Nanobody design against an Enterococcus fibronectin type-III domain-containing protein

The target is a fibronectin type-III domain-containing protein from Enterococcus, possibly only part of the full chain. The site combines hydrophobic side chains on its β-strands with a neighbouring loop that offers backbone hydrogen bonds.

Target sequence: MSWEESTDNNQVAGYYIYRDGQRVAQTTHTRYTDTGLETNTPYTYTVSAFDASGNVSEKSLPITITTESEDPAPGYEEWNPEKAYVKGDIVTYQGKVYQAKWWNQGEEPGSNEWGAWELIG

Starting nanobody: QVQLQQSGGGLVQAGGSLRLSCAASGRTLNTFAVGWFRQAPGKEREFVGGIIRILNYITYADSVRGRFTISRDDAKATVYLQMNSLKPEDTAVYYCATNSRFSLELGESSMSIWGQGTQVTVSS

Backbone model:
Amino acid sequence: MSWEESTDNNQVAGYYIYRDGQRVAQTTHTRYTDTGLETNTPYTYTVSAFDASGNVSEKSLPITITTESEDPAPGYEEWNPEKAYVKGDIVTYQGKVYQAKWWNQGEEPGSNEWGAWELIG
Amino acid sequence: QVQLQQSGGGLVQAGGSLRLSCAASGRTLNTFAVGWFRQAPGKEREFVGGIIRILNYITYADSVRGRFTISRDDAKATVYLQMNSLKPEDTAVYYCATNSRFSLELGESSMSIWGQGTQVTVSS
Repeated sequence: MSWEESTDNNQVAGYYIYRDGQRVAQTTHTRYTDTGLETNTPYTYTVSAFDASGNVSEKSLPITITTESEDPAPGYEEWNPEKAYVKGDIVTYQGKVYQAKWWNQGEEPGSNEWGAWELIG
Repeated sequence: QVQLQQSGGGLVQAGGSLRLSCAASGRTLNTFAVGWFRQAPGKEREFVGGIIRILNYITYADSVRGRFTISRDDAKATVYLQMNSLKPEDTAVYYCATNSRFSLELGESSMSIWGQGTQVTVSS
């Protein structure tokens, strides 16, 4: 009997995210969206993967993106401060798209990092 | 401003094939996470599959795995959804979506830019 299978890094445990050469995040899932950036500004990204054993891959080739002045609004309704929202409801506000994480009414999207609205676009 | 232009779709008999296209204008769509979603009449929109270019990562919903294939053409800033062995249950409006910012997420809630939608109808 012989076992010749390579199992090193077969399962990616997570990613390190670098912006302009600086590590700005790590994630253990494909769950990361870069936020808080200036509009109309180029940013250069690389990523590296790590496995459960702590092995780290080479950084990816760099990719440069330029942020928009405003994100396009999908066909969702504009946030209404008088309307009650439930988990999963989606609104637009100031050119961005938010999804409610739980019941809320009167909470301005983007006013509270830990609030009821998750920026999704 | 980034926009997604969808093409493809239409009416096809069961067992047939269609290819949907999702092209980004003004930016390289292939540097971001691109998801495909569909919504059948009377149902919630559901994930079909997606690609994260910087990671060379592609995944599919179980209901389409083995029948649908996602590919990309970097020169055209276009992502394709090849749909084979189509079933009447695949009838839906199909959407592609991406994030205007750097993102590794394929979930519906992470998407900020959506294509206009393309009807796919599979007759029995």

All structures and effects on binding described here are computed predictions, not measurements. Numbering is sequential along each chain and follows no antibody scheme. Each variant is made from the parent sequence, meaning the best design so far, and changes carry forward only where stated.

1. R101G+S110E changes the binder's CDR3, where Arg101 rests against target Thr33 and Ser110 has no stable contact. If these changes are made, binding is predicted to be poorer. The variant cannot be placed reliably on the target. Glycine may make the loop too flexible, but its effect cannot be separated from that of the new glutamate.

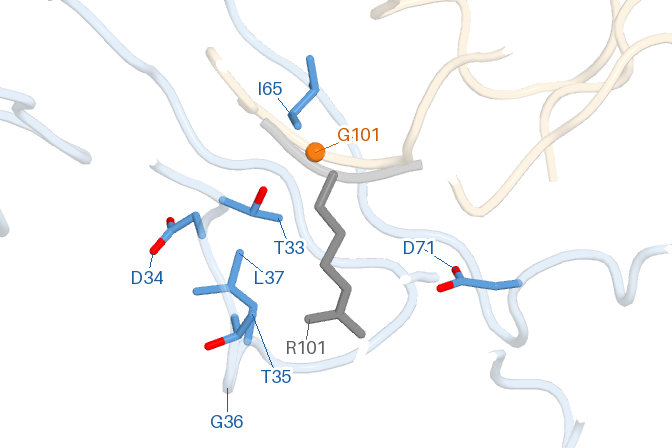
R101G overlaid on the parent's pose near target Thr33, Asp34 and Asp71, with the old side chain gray, the new one orange and target residues blue. The close-ups each come from a single predicted structure, whose polar contacts are dashed; some don't hold up in repeat predictions, and the text doesn't count them.

2. F102A+L104K replaces two hydrophobic CDR3 residues. Binder Phe102 sits against target Ile17, Tyr32 and Tyr45, and binder Leu104 against target Ile17 and Thr30. Their backbones pair with target Asp34 and Tyr32, respectively. The modelled binder is far looser than the parent sequence. No dependable binding mode emerges, plausibly because the changes remove a ring and put a charge on a largely nonpolar surface.

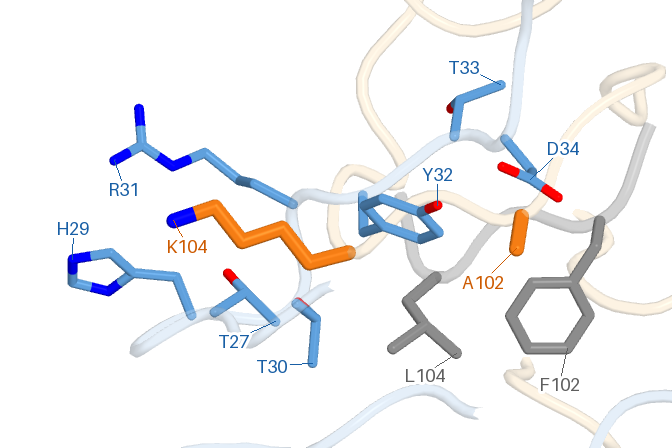
F102A+L104K overlaid on the parent's pose, with target Thr30, Tyr32 and Asp34.

3. N99V+R101I alters two CDR3 residues beside target Thr33, which the asparagine grazes and the arginine presses against. The predicted affinity is about level, and the parent sequence stays. Binder Ile101 keeps the contact and Val99 has no steady partner, while hydrogen bonds to target Glu68 and Asp71 disappear elsewhere. Position 101 apparently does not need a charge here.

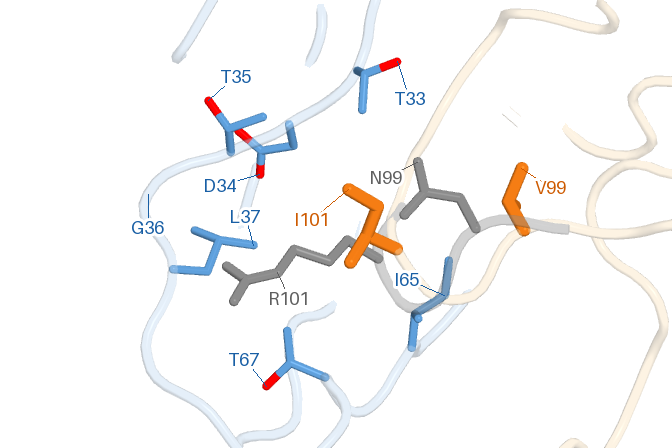
N99V+R101I with target Thr33, Asp34 and Thr35.

4. R27N+L55Y changes CDR1 Arg27, which forms a salt bridge with target Glu68 and bonds to the Thr66 backbone, and CDR2 Leu55, which touches target Tyr15 and Val47. The computed affinity comes out behind the parent's. The binder's placement is uncertain, and either the lost charge pair or the bulkier ring could be responsible.

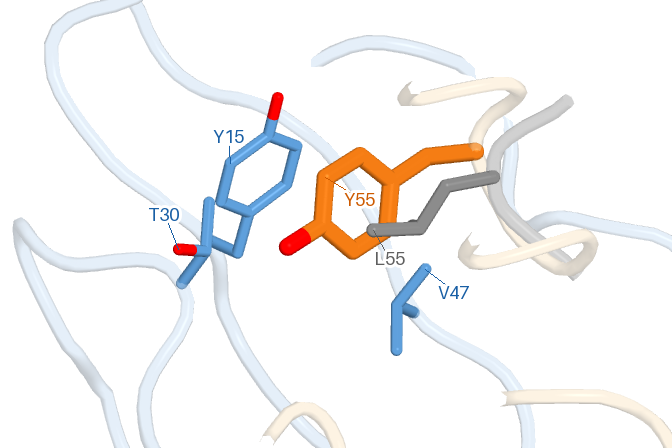
L55Y with target Tyr15, Thr30 and Val47.

5. I52Y+I113V changes CDR2 Ile52, which lies against target Thr30, and CDR3 Ile113, which has no regular contact. With these changes, binding is expected to be poorer. No clear complex is obtained. Tyrosine may crowd the target loop, although an indirect effect of the valine is also possible.

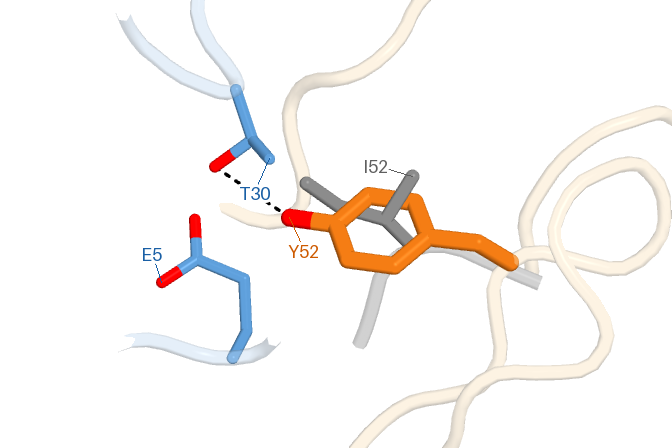
I52Y with target Glu5 and Thr30.

6. L55F+F102Q replaces the leucine on target Tyr15 and Val47 and the phenylalanine among target Ile17, Tyr32 and Tyr45. The binder is predicted to be looser than the parent sequence. Its position is unresolved. A polar amide is probably a poor substitute for a ring in this hydrophobic cluster, though L55F may contribute.

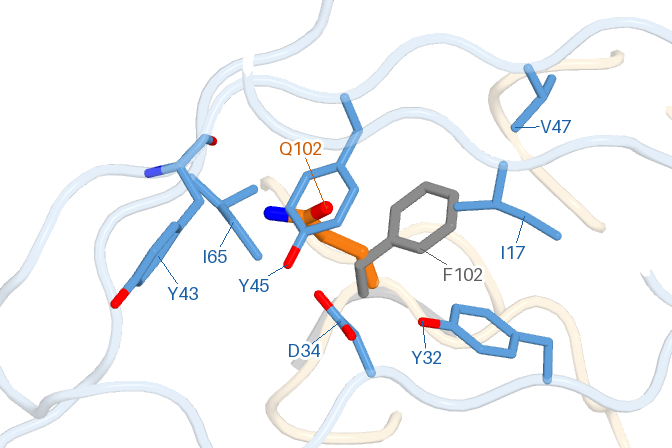
F102Q overlaid on the parent's pose, with target Ile17, Tyr32 and Tyr45.

7. S100L+S109Y changes CDR3 Ser100, which hydrogen-bonds to target Asp71, and CDR3 Ser109, which has no steady partner. The result is a predicted affinity gain, and this variant becomes the parent sequence. Binder Leu100 meets target Pro72, and binder Tyr109 brushes target Gly75 and Tyr76. The added nonpolar contact may outweigh the loss of the serine's hydrogen bond and of another from binder Val2 to target Glu68.

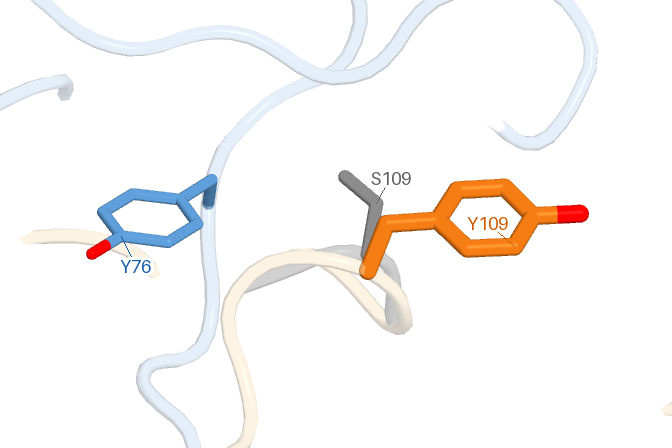
S109Y beside target Tyr76, with the earlier binder overlaid on the variant's pose.

8. I54L+L104A changes binder Ile54, which lies across target Tyr45, Thr46, Val47 and Ile63, and binder Leu104, which covers target Ile17 and Thr30. The modelled affinity comes out far behind the parent's. There is no reliable docked arrangement. Alanine may leave a gap beside the backbone pairing, and leucine's different branching at 54 may add to the cost.

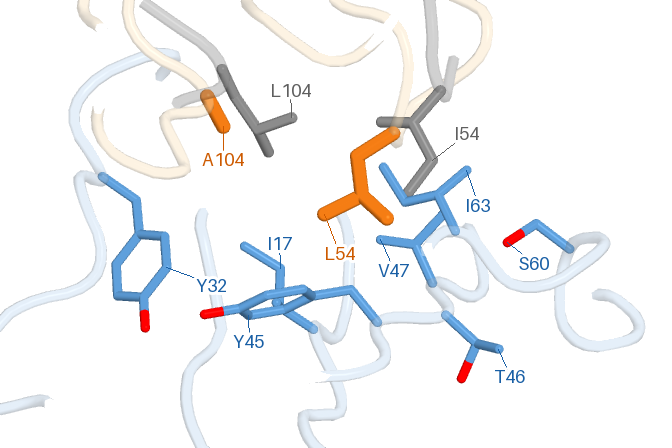
I54L+L104A with target Ile17, Tyr45, Val47 and Ile63.

9. T59L+F102V changes CDR2 Thr59, which lacks a stable contact, and binder Phe102, here touching target Ile17, Tyr32, Asp34 and Tyr45. If both are made, predicted binding is poorer. The variant finds no convincing orientation, perhaps because valine is too short to fill the ring's space.

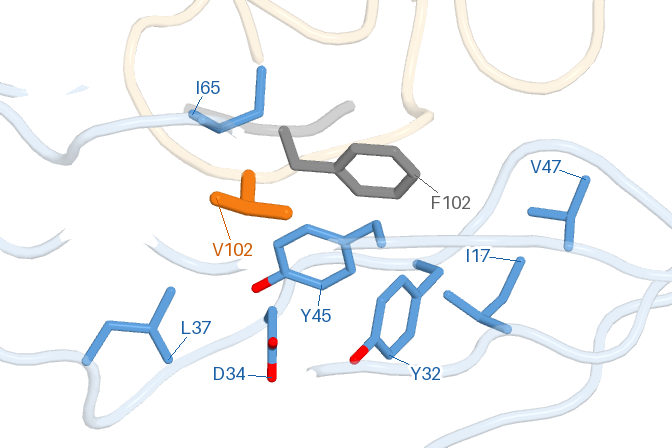
F102V with target Ile17, Tyr32, Asp34 and Tyr45.

10. F32V+S110Y changes CDR1 Phe32, which leans on target Ile65, and the unengaged binder Ser110. The binder is predicted to be tighter, and both changes enter the parent sequence. Binder Val32 touches target Ile63, while binder Tyr110 lies against target Gly121 and bonds to its backbone. Binder Phe102 now reaches target Ile65, and binder Tyr109 settles into a hydrophobic patch. This repacking may explain the gain, though neither change is tested alone.

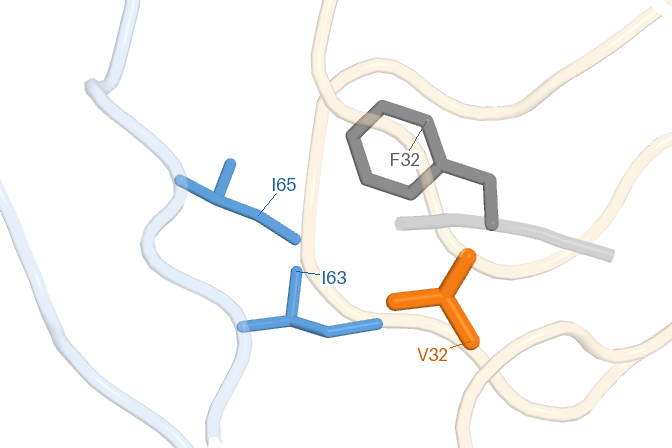
F32V with target Ile63 and Ile65.

11. F102L+Y109L replaces two binder rings, the first among target Ile17, Tyr32, Tyr45 and Ile65 and the second on target Tyr76, Ile90, Val97 and Ile120. The predicted affinity loss is large. Binder Leu102 keeps the backbone bond but loses target Ile17, and binder Leu109 only skims target Tyr76. Hydrophobicity without a ring's reach seems insufficient at one or both sites.

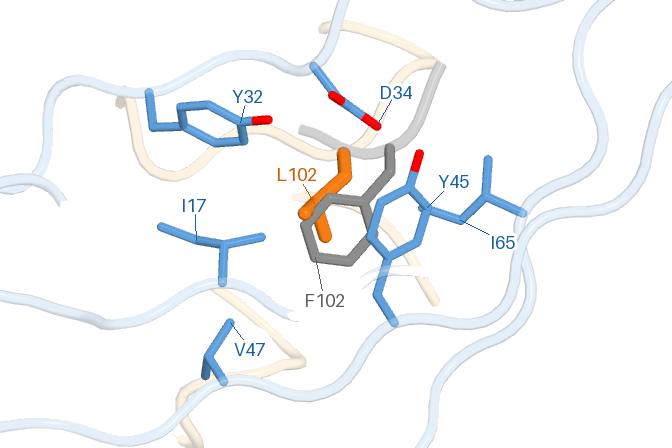
F102L with target Ile17, Tyr32, Tyr45 and Ile65.

12. L100R+S103P changes binder Leu100, which contacts target Glu68 and Pro72, and binder Ser103, which hydrogen-bonds to target Thr33. The computed affinity comes out far behind the parent's. No trustworthy placement results. Proline removes the hydroxyl and may distort the backbone that pairs with the target on either side, while the arginine's share is unknown.

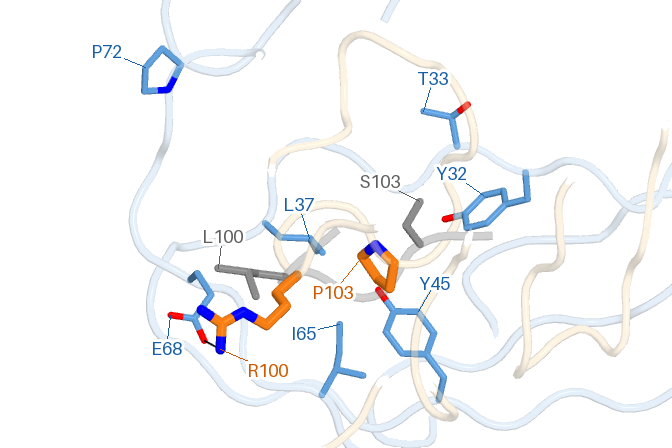
L100R+S103P with target Thr33, Glu68 and Pro72.

13. S103T+Y110L changes the serine bonded to target Thr33 and the tyrosine bonded to target Gly121. With this pair, binding is expected to be poorer. Binder Thr103 keeps its partner and adds a bond to the target Tyr32 backbone. Binder Leu110 leaves target Gly121, and its backbone bonds to target Tyr76. Since the contacts at 103 survive, losing the tyrosine seems the likelier cause.

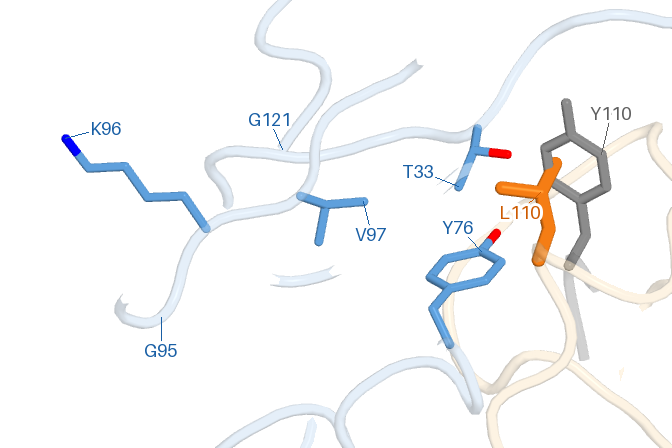
Y110L with target Tyr76, Val97 and Gly121.

14. I52K+Y57H changes two CDR2 residues that have no persistent target contact in the current parent. The modelled binder is tighter and becomes the parent sequence. Binder Lys52 hydrogen-bonds to both the side chain and backbone of target Thr30, which binder His57 grazes and binder Leu55 now touches. Binder Glu105 also gains a salt bridge with target Arg31. Lysine's long reach and terminal amine probably suit this polar loop, though histidine may help.

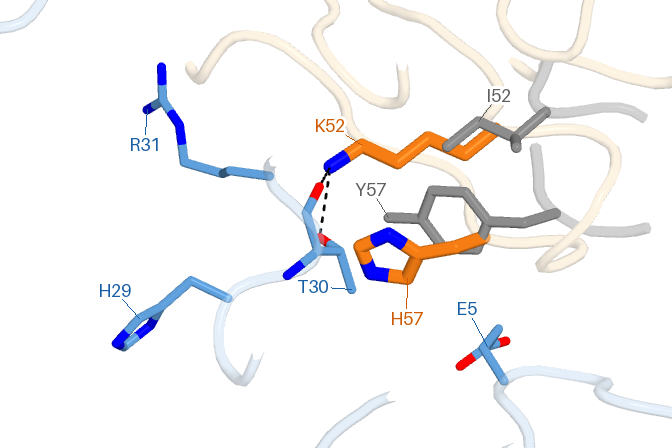
I52K+Y57H with target His29, Thr30 and Arg31.

15. L104N+Y110L changes binder Leu104, which touches target Thr30 and pairs with the target Tyr32 backbone, and binder Tyr110, now only lightly touching target Thr33, Gly95, Lys96 and Val97. A large affinity loss is predicted. The complex is poorly defined. Y110L is less damaging in variant 13, which suggests that asparagine fits badly at 104, although the parent and accompanying change differ.

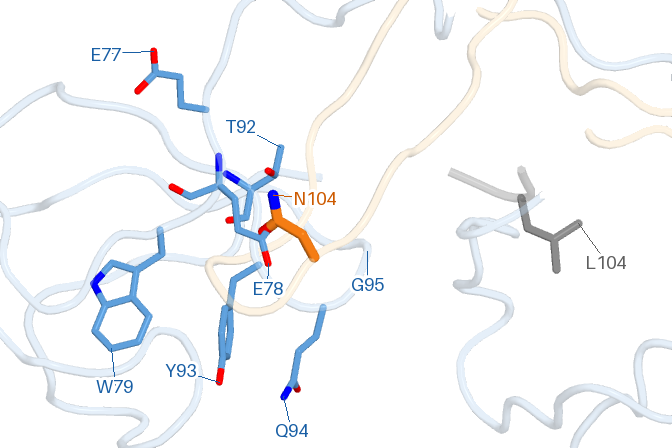
L104N overlaid on the parent's pose, with target Trp79, Tyr93 and Gln94.

16. K52L+Y109R replaces the lysine bonded to target Thr30 and the tyrosine on target Tyr76, Ile90, Val97 and Ile120. The predicted affinity comes out behind the parent's. The binder shifts, its Leu52 touches target Thr30 without hydrogen bonds, and the salt bridge to target Arg31 disappears. Binder Arg109 retains target Tyr76 and Ile90 but misses the rest of the patch. Both changes plausibly cost something.

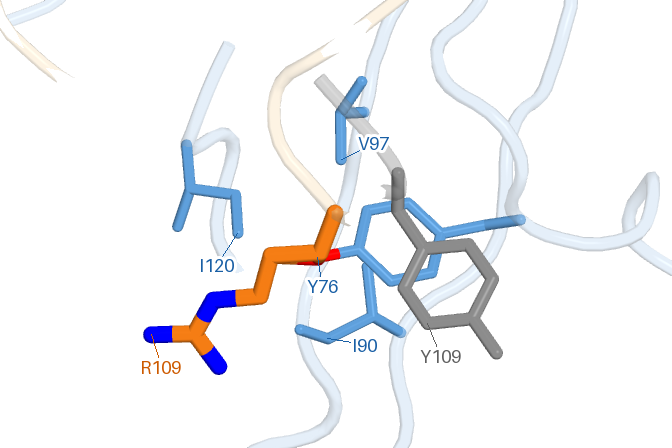
Y109R with target Tyr76, Ile90, Val97 and Ile120.

17. V32L+F102Y enlarges the valine on target Ile63 and adds a hydroxyl to the ring among target Ile17, Tyr32, Tyr45 and Ile65. If these changes are made, binding is predicted to be far poorer. Binder Tyr102 turns toward target Leu37 and Thr67 and bonds to the Glu68 backbone, while binder Leu32 contacts target Tyr45 and Ile65. The hydroxyl may draw the ring out of its pocket, or the leucine may displace it.

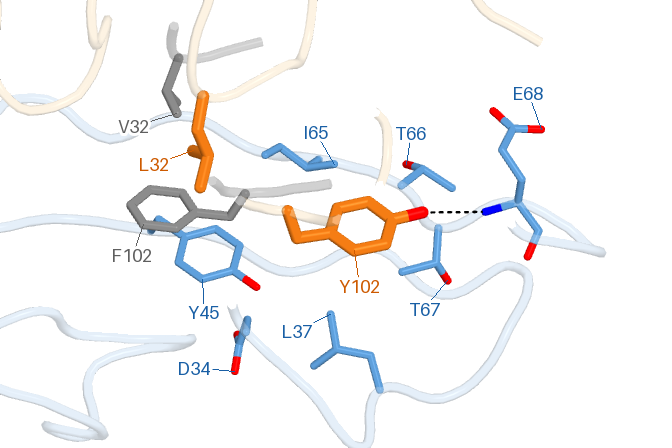
V32L+F102Y with target Leu37, Tyr45, Ile65 and Glu68.

18. I54L+F102M changes the isoleucine on target Val47 and Ile63, along with the same pocket phenylalanine. The modelled binder is far looser than the parent sequence. Binder Leu54 keeps its neighbours and adds target Tyr45. Binder Met102 holds the backbone bond but loses target Ile17, Tyr32 and Ile65, suggesting that a flexible chain fills the pocket less well than a flat ring.

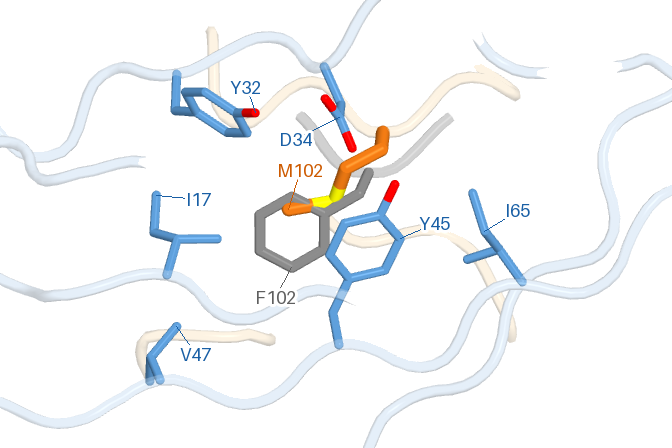
F102M with target Ile17, Tyr32, Tyr45 and Ile65.

The best design overall is variant 14, which carries F32V+I52K+Y57H+S100L+S109Y+S110Y. It is predicted to bind far better than the starting nanobody, with moderate confidence in the modelled interface.

Final sequence: QVQLQQSGGGLVQAGGSLRLSCAASGRTLNTVAVGWFRQAPGKEREFVGGIKRILNHITYADSVRGRFTISRDDAKATVYLQMNSLKPEDTAVYYCATNLRFSLELGEYYMSIWGQGTQVTVSS

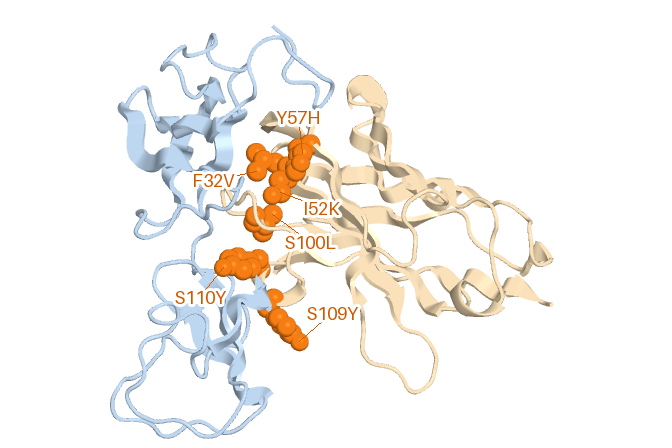
The whole final complex, with the target pale blue, the binder pale orange and side chains that differ from the start as orange spheres.

The predictions favor a binder whose CDR3 pairs its backbone with target Tyr32 and Asp34 and places phenylalanine at 102 among target Ile17, Tyr32, Tyr45 and Ile65. Alongside it, the favored design has a small hydroxyl residue at 103 for target Thr33, leucine at 104 for target Thr30 and glutamate at 105 for target Arg31. Tyrosine at 109 covers a second patch formed by target Tyr76, Ile90, Val97 and Ile120.

Around this core, the predictions favor lysine at 52 for hydrogen bonds to target Thr30, arginine at 27 opposite target Glu68, and aliphatic residues at 32, 54 and 55 over target Tyr15, Val47 and Ile63. Binder Leu100 and Tyr110 arrive with predicted gains, but their final contacts do little to explain them.

Because every change is tested in a pair, individual preferences remain inferences. The clearest things to avoid are replacing binder Phe102, even with tyrosine, leucine or methionine, and making position 104 small or polar. The predictions also discourage removing the rings at 109 and 110, or putting glycine at 101 or proline at 103.